Biochemist: The target is a DUF4926 domain-containing protein from Sphingobacteriia.

Target sequence: MDELVDKVVMVHPNLTQDPANRQGQTGSITNVVHENDEVFVRFDDNNIGLYSSDALFLLKPASLILESLRSAIYGIDYLDSKDIVGILDVYALQASGQIKEALKLAIRNETVRIASIVFVDDWIDRGYTDEQDRGQSPNIGR

Starting nanobody, numbered sequentially: EVQLVESGGGLVQAGGSLRLSCVASGINSDFYVMAWYRQPPGNERDWVATIIDDDIIYADSVKGRFTVSRDNAKNTLYLQMNSLEPEDTATYYCWDYTRRIWGQGTLVTVSS

Predicted starting complex, target first:
Amino acid sequence: MDELVDKVVMVHPNLTQDPANRQGQTGSITNVVHENDEVFVRFDDNNIGLYSSDALFLLKPASLILESLRSAIYGIDYLDSKDIVGILDVYALQASGQIKEALKLAIRNETVRIASIVFVDDWIDRGYTDEQDRGQSPNIGR
Amino acid sequence: EVQLVESGGGLVQAGGSLRLSCVASGINSDFYVMAWYRQPPGNERDWVATIIDDDIIYADSVKGRFTVSRDNAKNTLYLQMNSLEPEDTATYYCWDYTRRIWGQGTLVTVSS
């Protein structure tokens, strides 16, 4: 079973060519054909759109979202209070299972987006684990 | 039923110190992502500080004056507030990001 199936994604809001006209909408991946870079997404009306993996956003694993805050603690990056609270709000929505709302919140602020979202092709290339999505609570510590 | 209960608020003169506690009933010692917020009279809640495991992030307005710590054996999160100013007057709340629960709040009044 492909690890990406059932993950919630958002179609890039600024996608210039989308025959299904779903820019900024969220849906769930139903199938991936890696050989062709084809990602099938089911939307709330049960219609399916077809996208390349670089046209879709998904949330980073919760541990990586929190790591962006740790870099500010160590003085690597400056984050103002609004950005810190925004990243934490995305984390809290993700932890409560509100993935669509987390994605919609995350795209409103560039700093929050960079901290919390990746393209599906980056997910594939980086080999992210979904342990946080499959059975470990973000509140277990570690 | 899970609750967060803040305590330790009161009246203090400017320049003074106060330590707030947030005790979790029914929650074990796994406070992974927790925060302190405050609500000044007539204003919205403002973020004060967040603890992520052992790492702590502070709002600029309190950095250097406030310290967050945790005692897992007591299921307690602390906020040590030093060099208090009248602008720190607020009801202080603890917040659990994972469970999305607020405490009931404890009032801190800083007199000039």
């Amino acid at each position: 079973m492909d690890e990406l199936v059932d993950k919630v994604v958002m179609v890039h809001p600024n996608l210039t060519q989308d025959p299904a006209n779903r820019q900024g909408q969220t849906g769930s991946i139903t199938n991936v054909v890696h050989e062709n870079d084809e990602v099938f997404v089911r939307f709330d009306d049960n219609n399916i759109g077809l996208y390349s993996s670089d046209a879709l956003f998904l949330l980073k694993p919760a541990s990586l979202i929190l790591e962006s805050l740790r870099s500010a603690i160590y003085g690597i990056d400056y984050l103002d209070s609004k950005d810190i609270v925004g990243i934490l709000d995305v984390y809290a929505l993700q932890a409560s299972g509100q993935i669509k709302e987390a994605l919609k919140l995350a795209i409103r602020n560039e700093t929050v987006r960079i901290a919390s979202i990746v393209f599906v092709d980056d997910w594939i290339d980086r080999g992210y684990t979904d342990e946080q999505d499959r059975g470990q609570s973000p509140n277990i510590g570690r | 039923e899970v609750q967060l209960v803040e305590s330790g608020g009161g009246l203090v003169q400017a320049g003074g110190s106060l330590r707030l506690s947030c005790v979790a009933s029914g929650i074990n010692s796994d406070f992974y992502v927790m925060a302190w917020y405050r609500q000044p009279p007539g204003n919205e809640r403002d973020w004060v500080a967040t603890i992520i495991d052992d790492d702590i992030i502070y709002a600029d307005s309190v950095k250097g004056r406030f310290t967050v710590s945790r005692d897992n054996a007591k299921n307690t999160l602390y906020l040590q507030m030093n060099s208090l100013e009248p602008e720190d007057t607020a009801t202080y709340y603890c917040w659990d990001y994972t469970r999305r629960i607020w405490g009931q709040g404890t009032l801190v009044t800083v007199s000039s």

All structures and effects on binding here are a model's predictions, plausible perhaps, but unmeasured.

What comes of the first step, p.Asp53Gly, p.Asp54Ser and p.Thr98Tyr in the binder?

Structural biologist: It ranks worse, so the starting design remains the parent. In CDR3, Tyr98 rests against target Ala95, which threonine only grazed, while Gly53 and Ser54 in CDR2 have no steady partner. Binder Tyr32 loses target Leu66, and binder Ile52 loses target Leu69. No single change can be blamed.

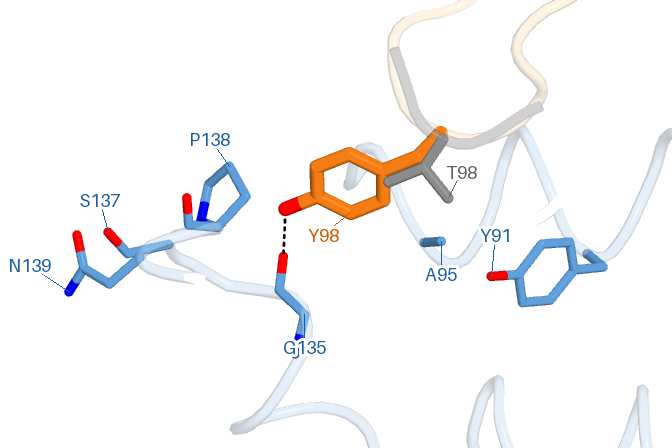
The p.Thr98Tyr change, old side chain gray and new orange, with target residues including Tyr91 and Ala95 in blue. In every panel, a dashed line is a polar contact in that particular model; the description keeps to bonds found in a majority of the models.

Biochemist: What about p.Phe31Leu, in CDR1?

Structural biologist: That ranks better and becomes the parent. Neither side chain steadily touches the target. Elsewhere, binder Thr98 settles against target Tyr91 and Ala95, while binder Tyr32 leaves target Leu66, so the benefit may be indirect.

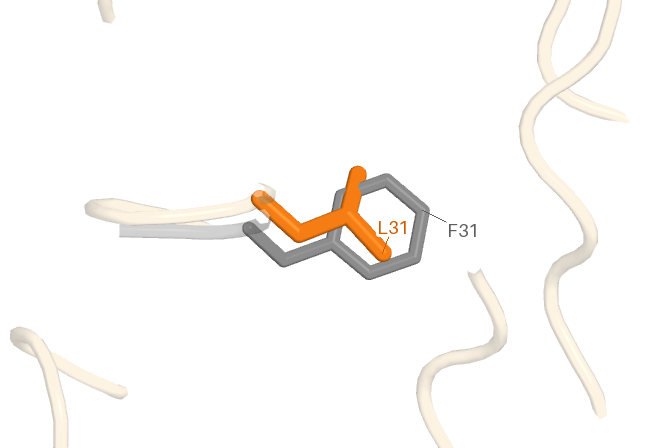
The p.Phe31Leu change, with no target residue near enough to draw.

Biochemist: And p.Arg100Asn, in CDR3?

Structural biologist: It ranks worse and is dropped. Arginine lies along Ala92 and Ser96 on a target helix, whereas the shorter asparagine makes no lasting contact. Binder Thr98 also loses target Tyr91 and Ala95. Position 100 seems to need enough reach to cover this surface.

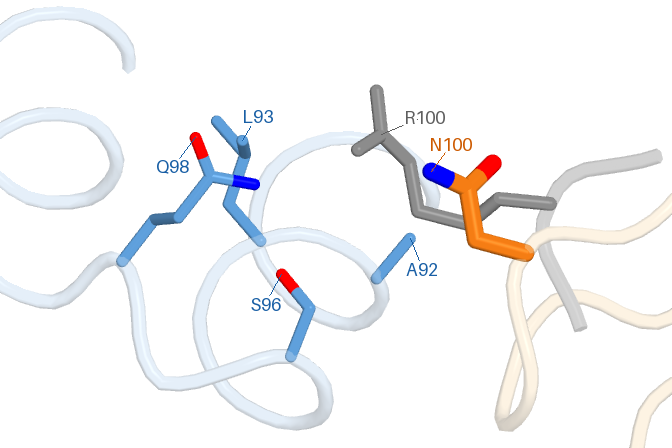
The p.Arg100Asn change beside target Ala92, Leu93 and Ser96.

Biochemist: How does p.Thr98Asn fare?

Structural biologist: It ranks about level, and the parent stays. Asn98 keeps contact with target Tyr91 and adds a hydrogen bond to it, but gives up target Ala95. Binder Tyr32 regains target Leu66. The gains and the loss may roughly cancel.

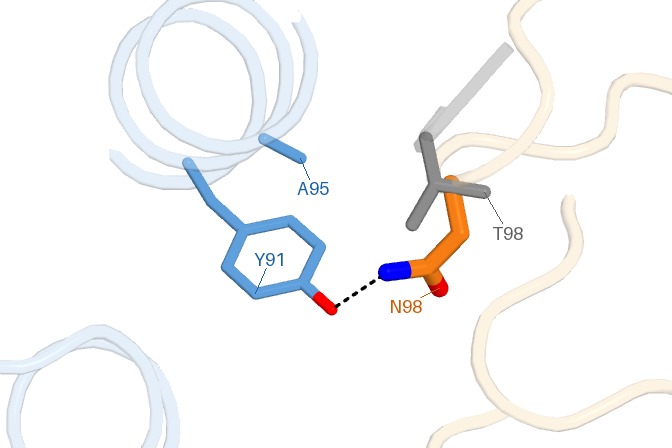
The p.Thr98Asn change with target Tyr91 and Ala95.

Biochemist: What happens with p.Asp53Gly and p.Arg100Phe together?

Structural biologist: The pair ranks better, and both carry forward. Phe100 keeps target Ala92 and Ser96 and also reaches Leu93 beside them. An aromatic ring plausibly suits that largely nonpolar patch more than a charged arginine does. Binder position 53 has no steady contact either way, but glycine could alter the loop, so the credit can't be divided.

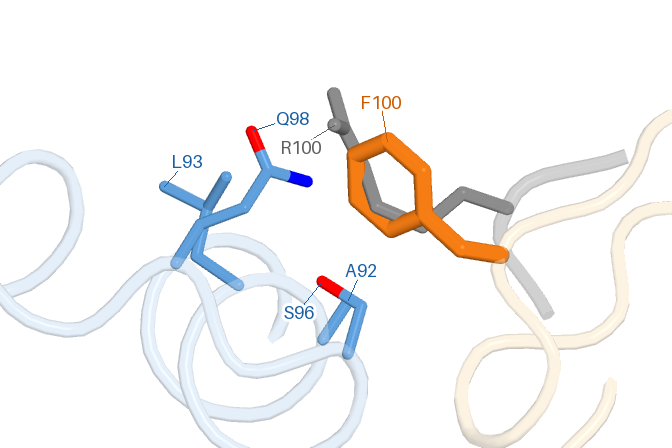
The p.Arg100Phe change with target Ala92, Leu93 and Ser96.

Biochemist: Where do p.Ile57Leu and p.Tyr97His land?

Structural biologist: They rank far worse, and neither is kept. Leu57 in CDR2 still meets target Leu69, Ile73 and Ile84, and His97 in CDR3 still meets target Leu88, Tyr91 and Ala92. Binder Val33 even gains target Leu66, so the contacts don't explain the drop. Perhaps the smaller, more polar histidine covers its hydrophobic patch less well.

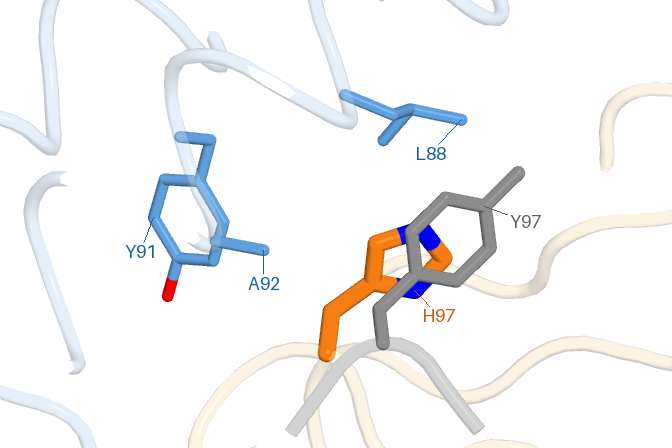
The p.Tyr97His change among target Leu88, Tyr91 and Ala92.

Biochemist: And p.Tyr97Glu by itself?

Structural biologist: It ranks far worse than the parent and is discarded. Glutamate still touches target Leu88, Tyr91 and Ala92, but brings a negative charge close to target Asp89. Repulsion and the cost of burying a carboxylate probably outweigh the contacts that binder Tyr32 and Val33 gain with target Leu66.

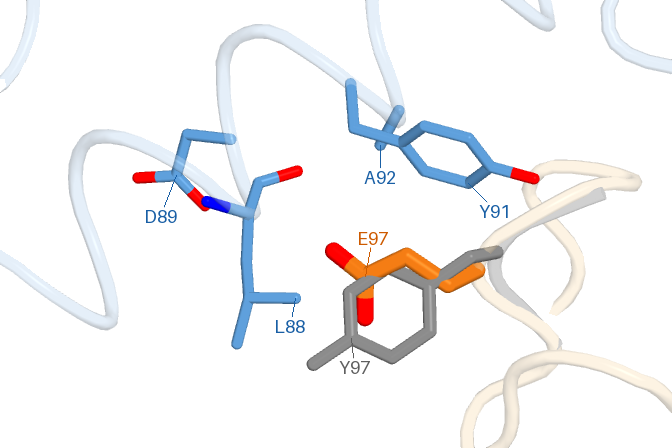
The p.Tyr97Glu change near target Leu88, Asp89, Tyr91 and Ala92, with the old binder laid onto the new pose.

Biochemist: What does the step with p.Ile57Val, p.Tyr97Met and p.Phe100Leu give?

Structural biologist: A design that ranks far worse, so the parent stands. The pose shifts. Val57 loses target Leu69, Met97 loses target Ala92 while gaining a backbone hydrogen bond with target Tyr91, and Leu100 reaches only target Ala95. Binder Trp47 picks up target Leu88, but binder Val33 and Ile52 lose their partners. The smaller side chains may together be unable to hold the original arrangement.

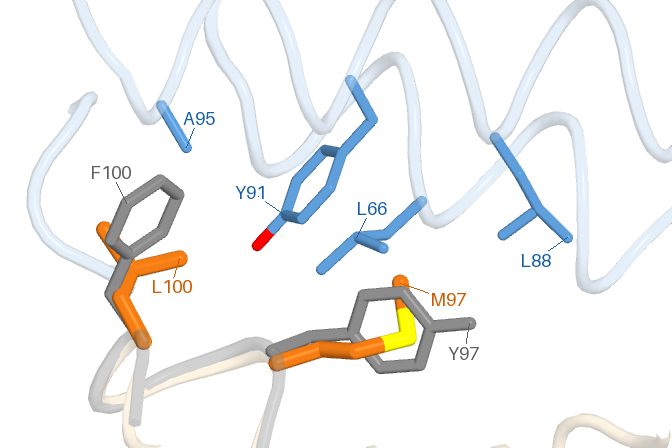
The p.Tyr97Met and p.Phe100Leu changes with target Leu88, Tyr91 and Ala95, the old binder superimposed on the new pose.

Biochemist: How about p.Val33Leu, p.Asp55Tyr and p.Phe100Val?

Structural biologist: That set ranks far worse and is left behind. Leu33 in CDR1 keeps target Tyr91. Tyr55 in CDR2 trades target Ile73 for Arg70 and Tyr74, hydrogen bonding to the arginine. Val100 retains only target Ser96. Uncovering target Ala92 and Leu93 is a likely cost, though this step doesn't isolate it.

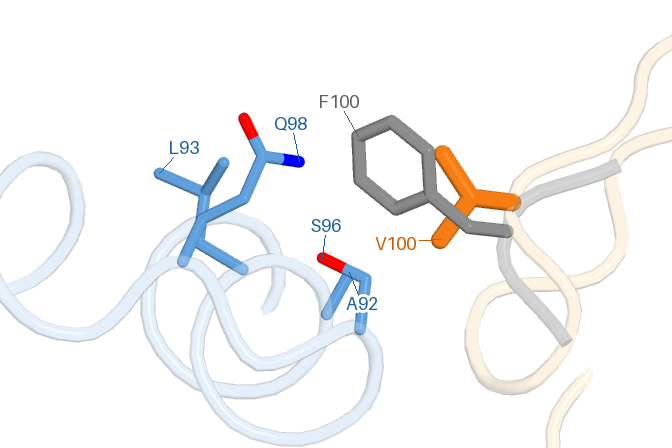
The p.Phe100Val change beside target Ala92, Leu93 and Ser96.

Biochemist: And the combination of p.Ile52Leu, p.Asp55Glu and p.Tyr97Phe?

Structural biologist: It also ranks far worse, leaving the parent in place. Leu52 keeps target Leu66 and adds Arg70, while Glu55 leaves target Ile73 to hydrogen bond with Tyr74. Phe97 holds target Leu88 and Ala92 but loses Tyr91. The hydroxyl of binder Tyr97 may help seat its ring, although the CDR2 changes could also be responsible.

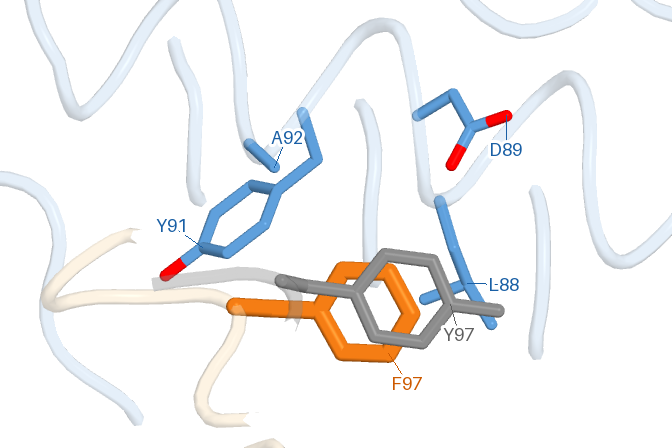
The p.Tyr97Phe change with target Leu88, Asp89, Tyr91 and Ala92.

Biochemist: What about p.Tyr32Glu, p.Ile57Leu and p.Thr98Asn?

Structural biologist: Together they rank better, giving a new parent. Leu57 adds target Ala72 to the hydrophobic cluster of Leu69, Ile73 and Ile84, perhaps because its branching fits more snugly. Asn98 leans on target Tyr91 and hydrogen bonds to it, where this parent's threonine only grazed it. Binder position 32 has no steady contact before or after. Asn98 alone was neutral earlier, so I can only credit the combination.

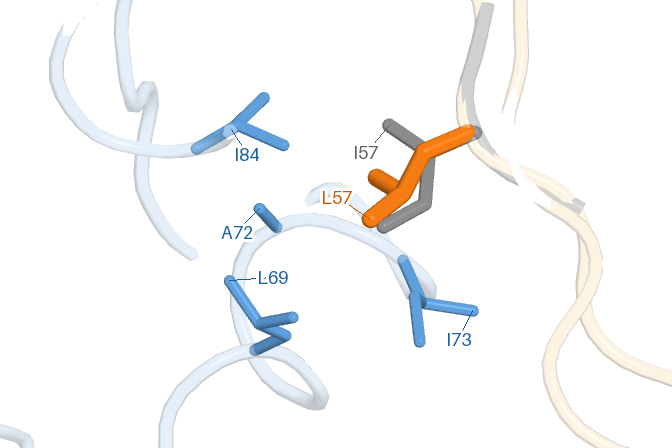
The p.Ile57Leu change among target Leu69, Ala72, Ile73 and Ile84.

Biochemist: How do p.Asp55Tyr, p.Ala59Arg and p.Phe100Leu compare with that parent?

Structural biologist: They rank worse and aren't retained. Tyr55 leaves target Ile73 for Arg70 and a hydrogen bond to the target's Leu66 backbone, and binder Asp54 forms a salt bridge with that arginine. Arg59, like alanine, only brushes target Ser81. Leu100 loses target Leu93, Leu57 loses target Ala72, and Asn98 no longer nestles against target Tyr91. The added polar contacts apparently don't repay the lost packing.

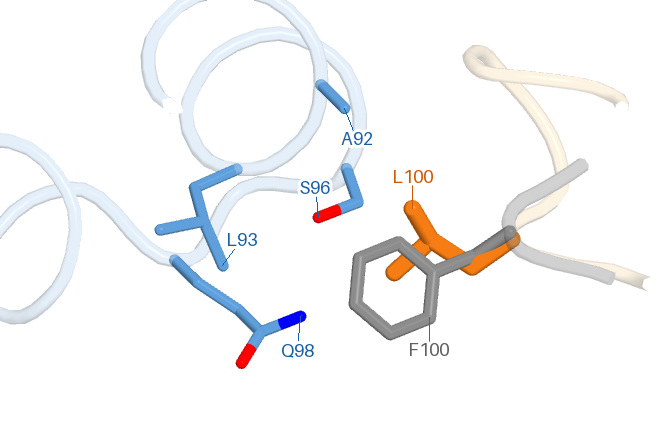
The p.Phe100Leu change with target Ala92, Leu93 and Ser96.

Biochemist: What does p.Tyr97Trp do?

Structural biologist: It ranks far worse, so tyrosine stays. Trp97 touches target Leu88 and Ala92 but not Tyr91, against which binder Val33 and Asn98 also stop packing. CDR2 gains contact with target Leu69 and Tyr74 while losing Ala72. I infer that the larger ring disturbs the fit around target Tyr91, so being aromatic isn't enough here.

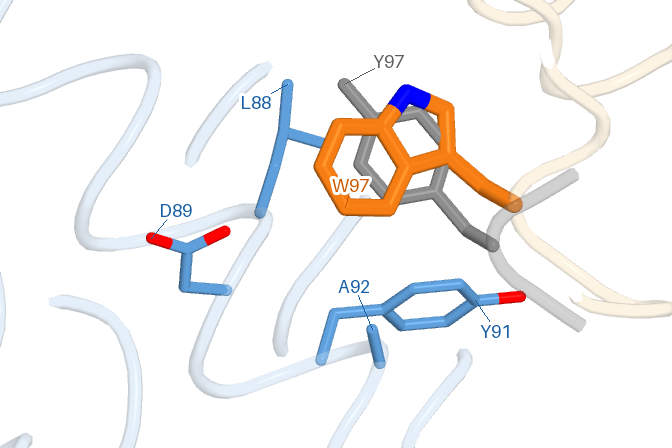
The p.Tyr97Trp change near target Leu88, Asp89, Tyr91 and Ala92.

Biochemist: And p.Asp55Ser with p.Asn98Phe and p.Phe100Leu?

Structural biologist: This step ranks far worse and is set aside. Ser55 preserves the contact with target Ile73. Phe98 gives up both the hydrogen bond and the packing with target Tyr91, merely skimming Ala95 and Ser96, and Leu100 again misses target Leu93. Those neighbouring CDR3 losses are the likeliest explanation.

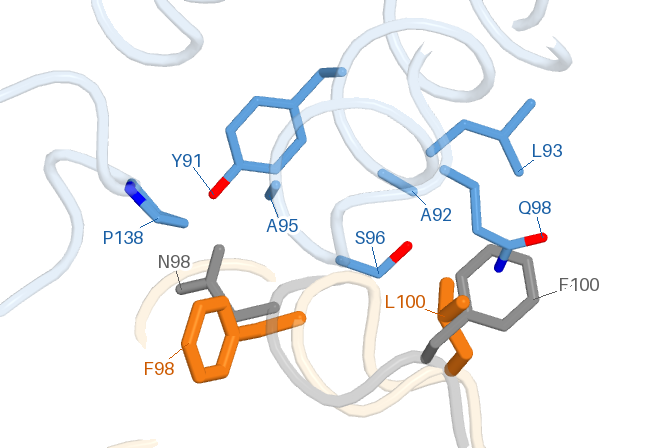
The p.Phe100Leu and p.Asn98Phe changes with target Tyr91, Ala92, Leu93, Ala95 and Ser96.

Biochemist: What follows from p.Leu57Ala and p.Trp95Ile?

Structural biologist: The design ranks worse, and the parent is unchanged. Ala57 reaches only Ile73 of the target's hydrophobic cluster, probably leaving a gap. Ile95 in CDR3 loses tryptophan's faint touch on target Ala92. Binder Val33, Tyr37 and Ile52 gain contacts, but binder Asp55 loses target Ile73, and framework Asp60 loses its hydrogen bond to target Tyr78.

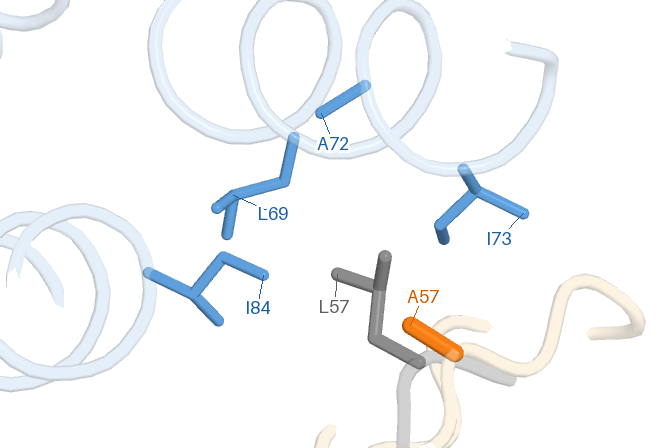
The p.Leu57Ala change with target Leu69, Ala72, Ile73 and Ile84.

Biochemist: How do p.Leu57Ile, p.Asn98Asp and p.Phe100Met fare?

Structural biologist: They rank worse and aren't carried forward. Ile57 loses target Ala72, but Asp98 and Met100 keep their predecessors' partners. Binder Val33 gains target Leu66, and binder Asp55 hydrogen bonds to target Tyr74, so contacts explain little. The new charge at 98 or the missing ring at 100 might matter too.

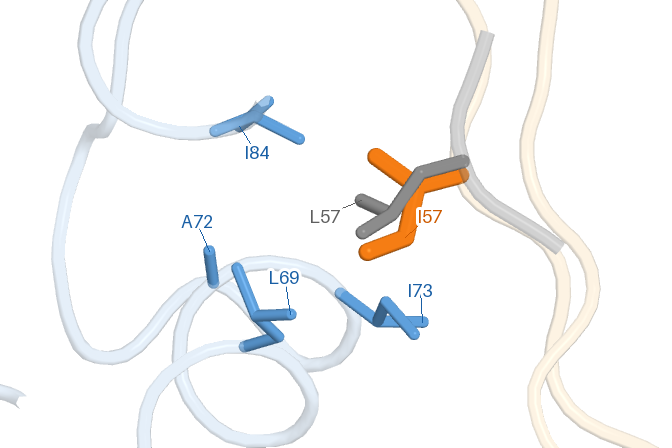
The p.Leu57Ile change beside target Leu69, Ala72, Ile73 and Ile84.

Biochemist: Which design is best overall?

Structural biologist: The one carrying p.Phe31Leu, p.Tyr32Glu, p.Asp53Gly, p.Ile57Leu, p.Thr98Asn and p.Arg100Phe. It ranks far better than the start, and its interface is predicted with confidence.

Final sequence: EVQLVESGGGLVQAGGSLRLSCVASGINSDLEVMAWYRQPPGNERDWVATIIGDDILYADSVKGRFTVSRDNAKNTLYLQMNSLEPEDTATYYCWDYNRFIWGQGTLVTVSS

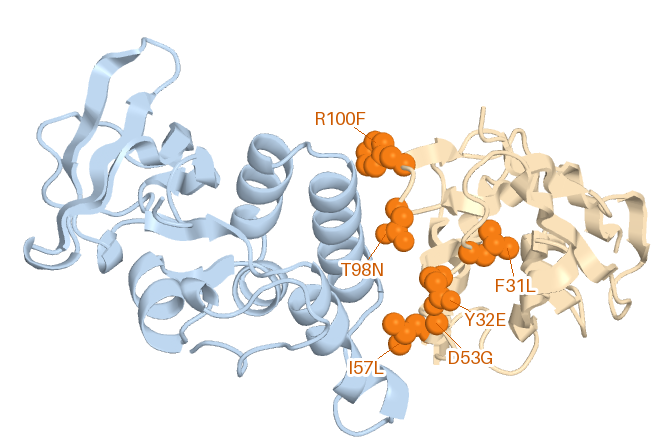
The whole final complex, target pale blue and binder pale orange, with side chains that differ from the start as orange spheres.

Biochemist: So what does this target want from a binder?

Structural biologist: The predictions favor close hydrophobic coverage of its helices. The clearest preference is binder Tyr97 against target Leu88, Tyr91 and Ala92: every design replacing it ranks far worse, though only glutamate and tryptophan appear as lone changes. With less certainty, because the evidence is mostly from combined changes, they favor phenylalanine at 100 across target Ala92, Leu93 and Ser96, leucine at 57 among target Leu69, Ala72, Ile73 and Ile84, and a small, neutral polar residue at 98 beside target Tyr91.

Around these, framework Trp47 covers target Ser81, Ile84 and Val85, and framework Asp60 hydrogen bonds to target Tyr78. Binder Val33, Thr50, Ile52 and Asp55 meet target Tyr91, Leu88, Leu66 and Ile73, respectively.

The predictions argue against a negative charge near target Asp89, smaller side chains at binder positions 57 and 100, bulky rings at 98, and trading central packing for polar contacts with target Arg70 or Tyr74.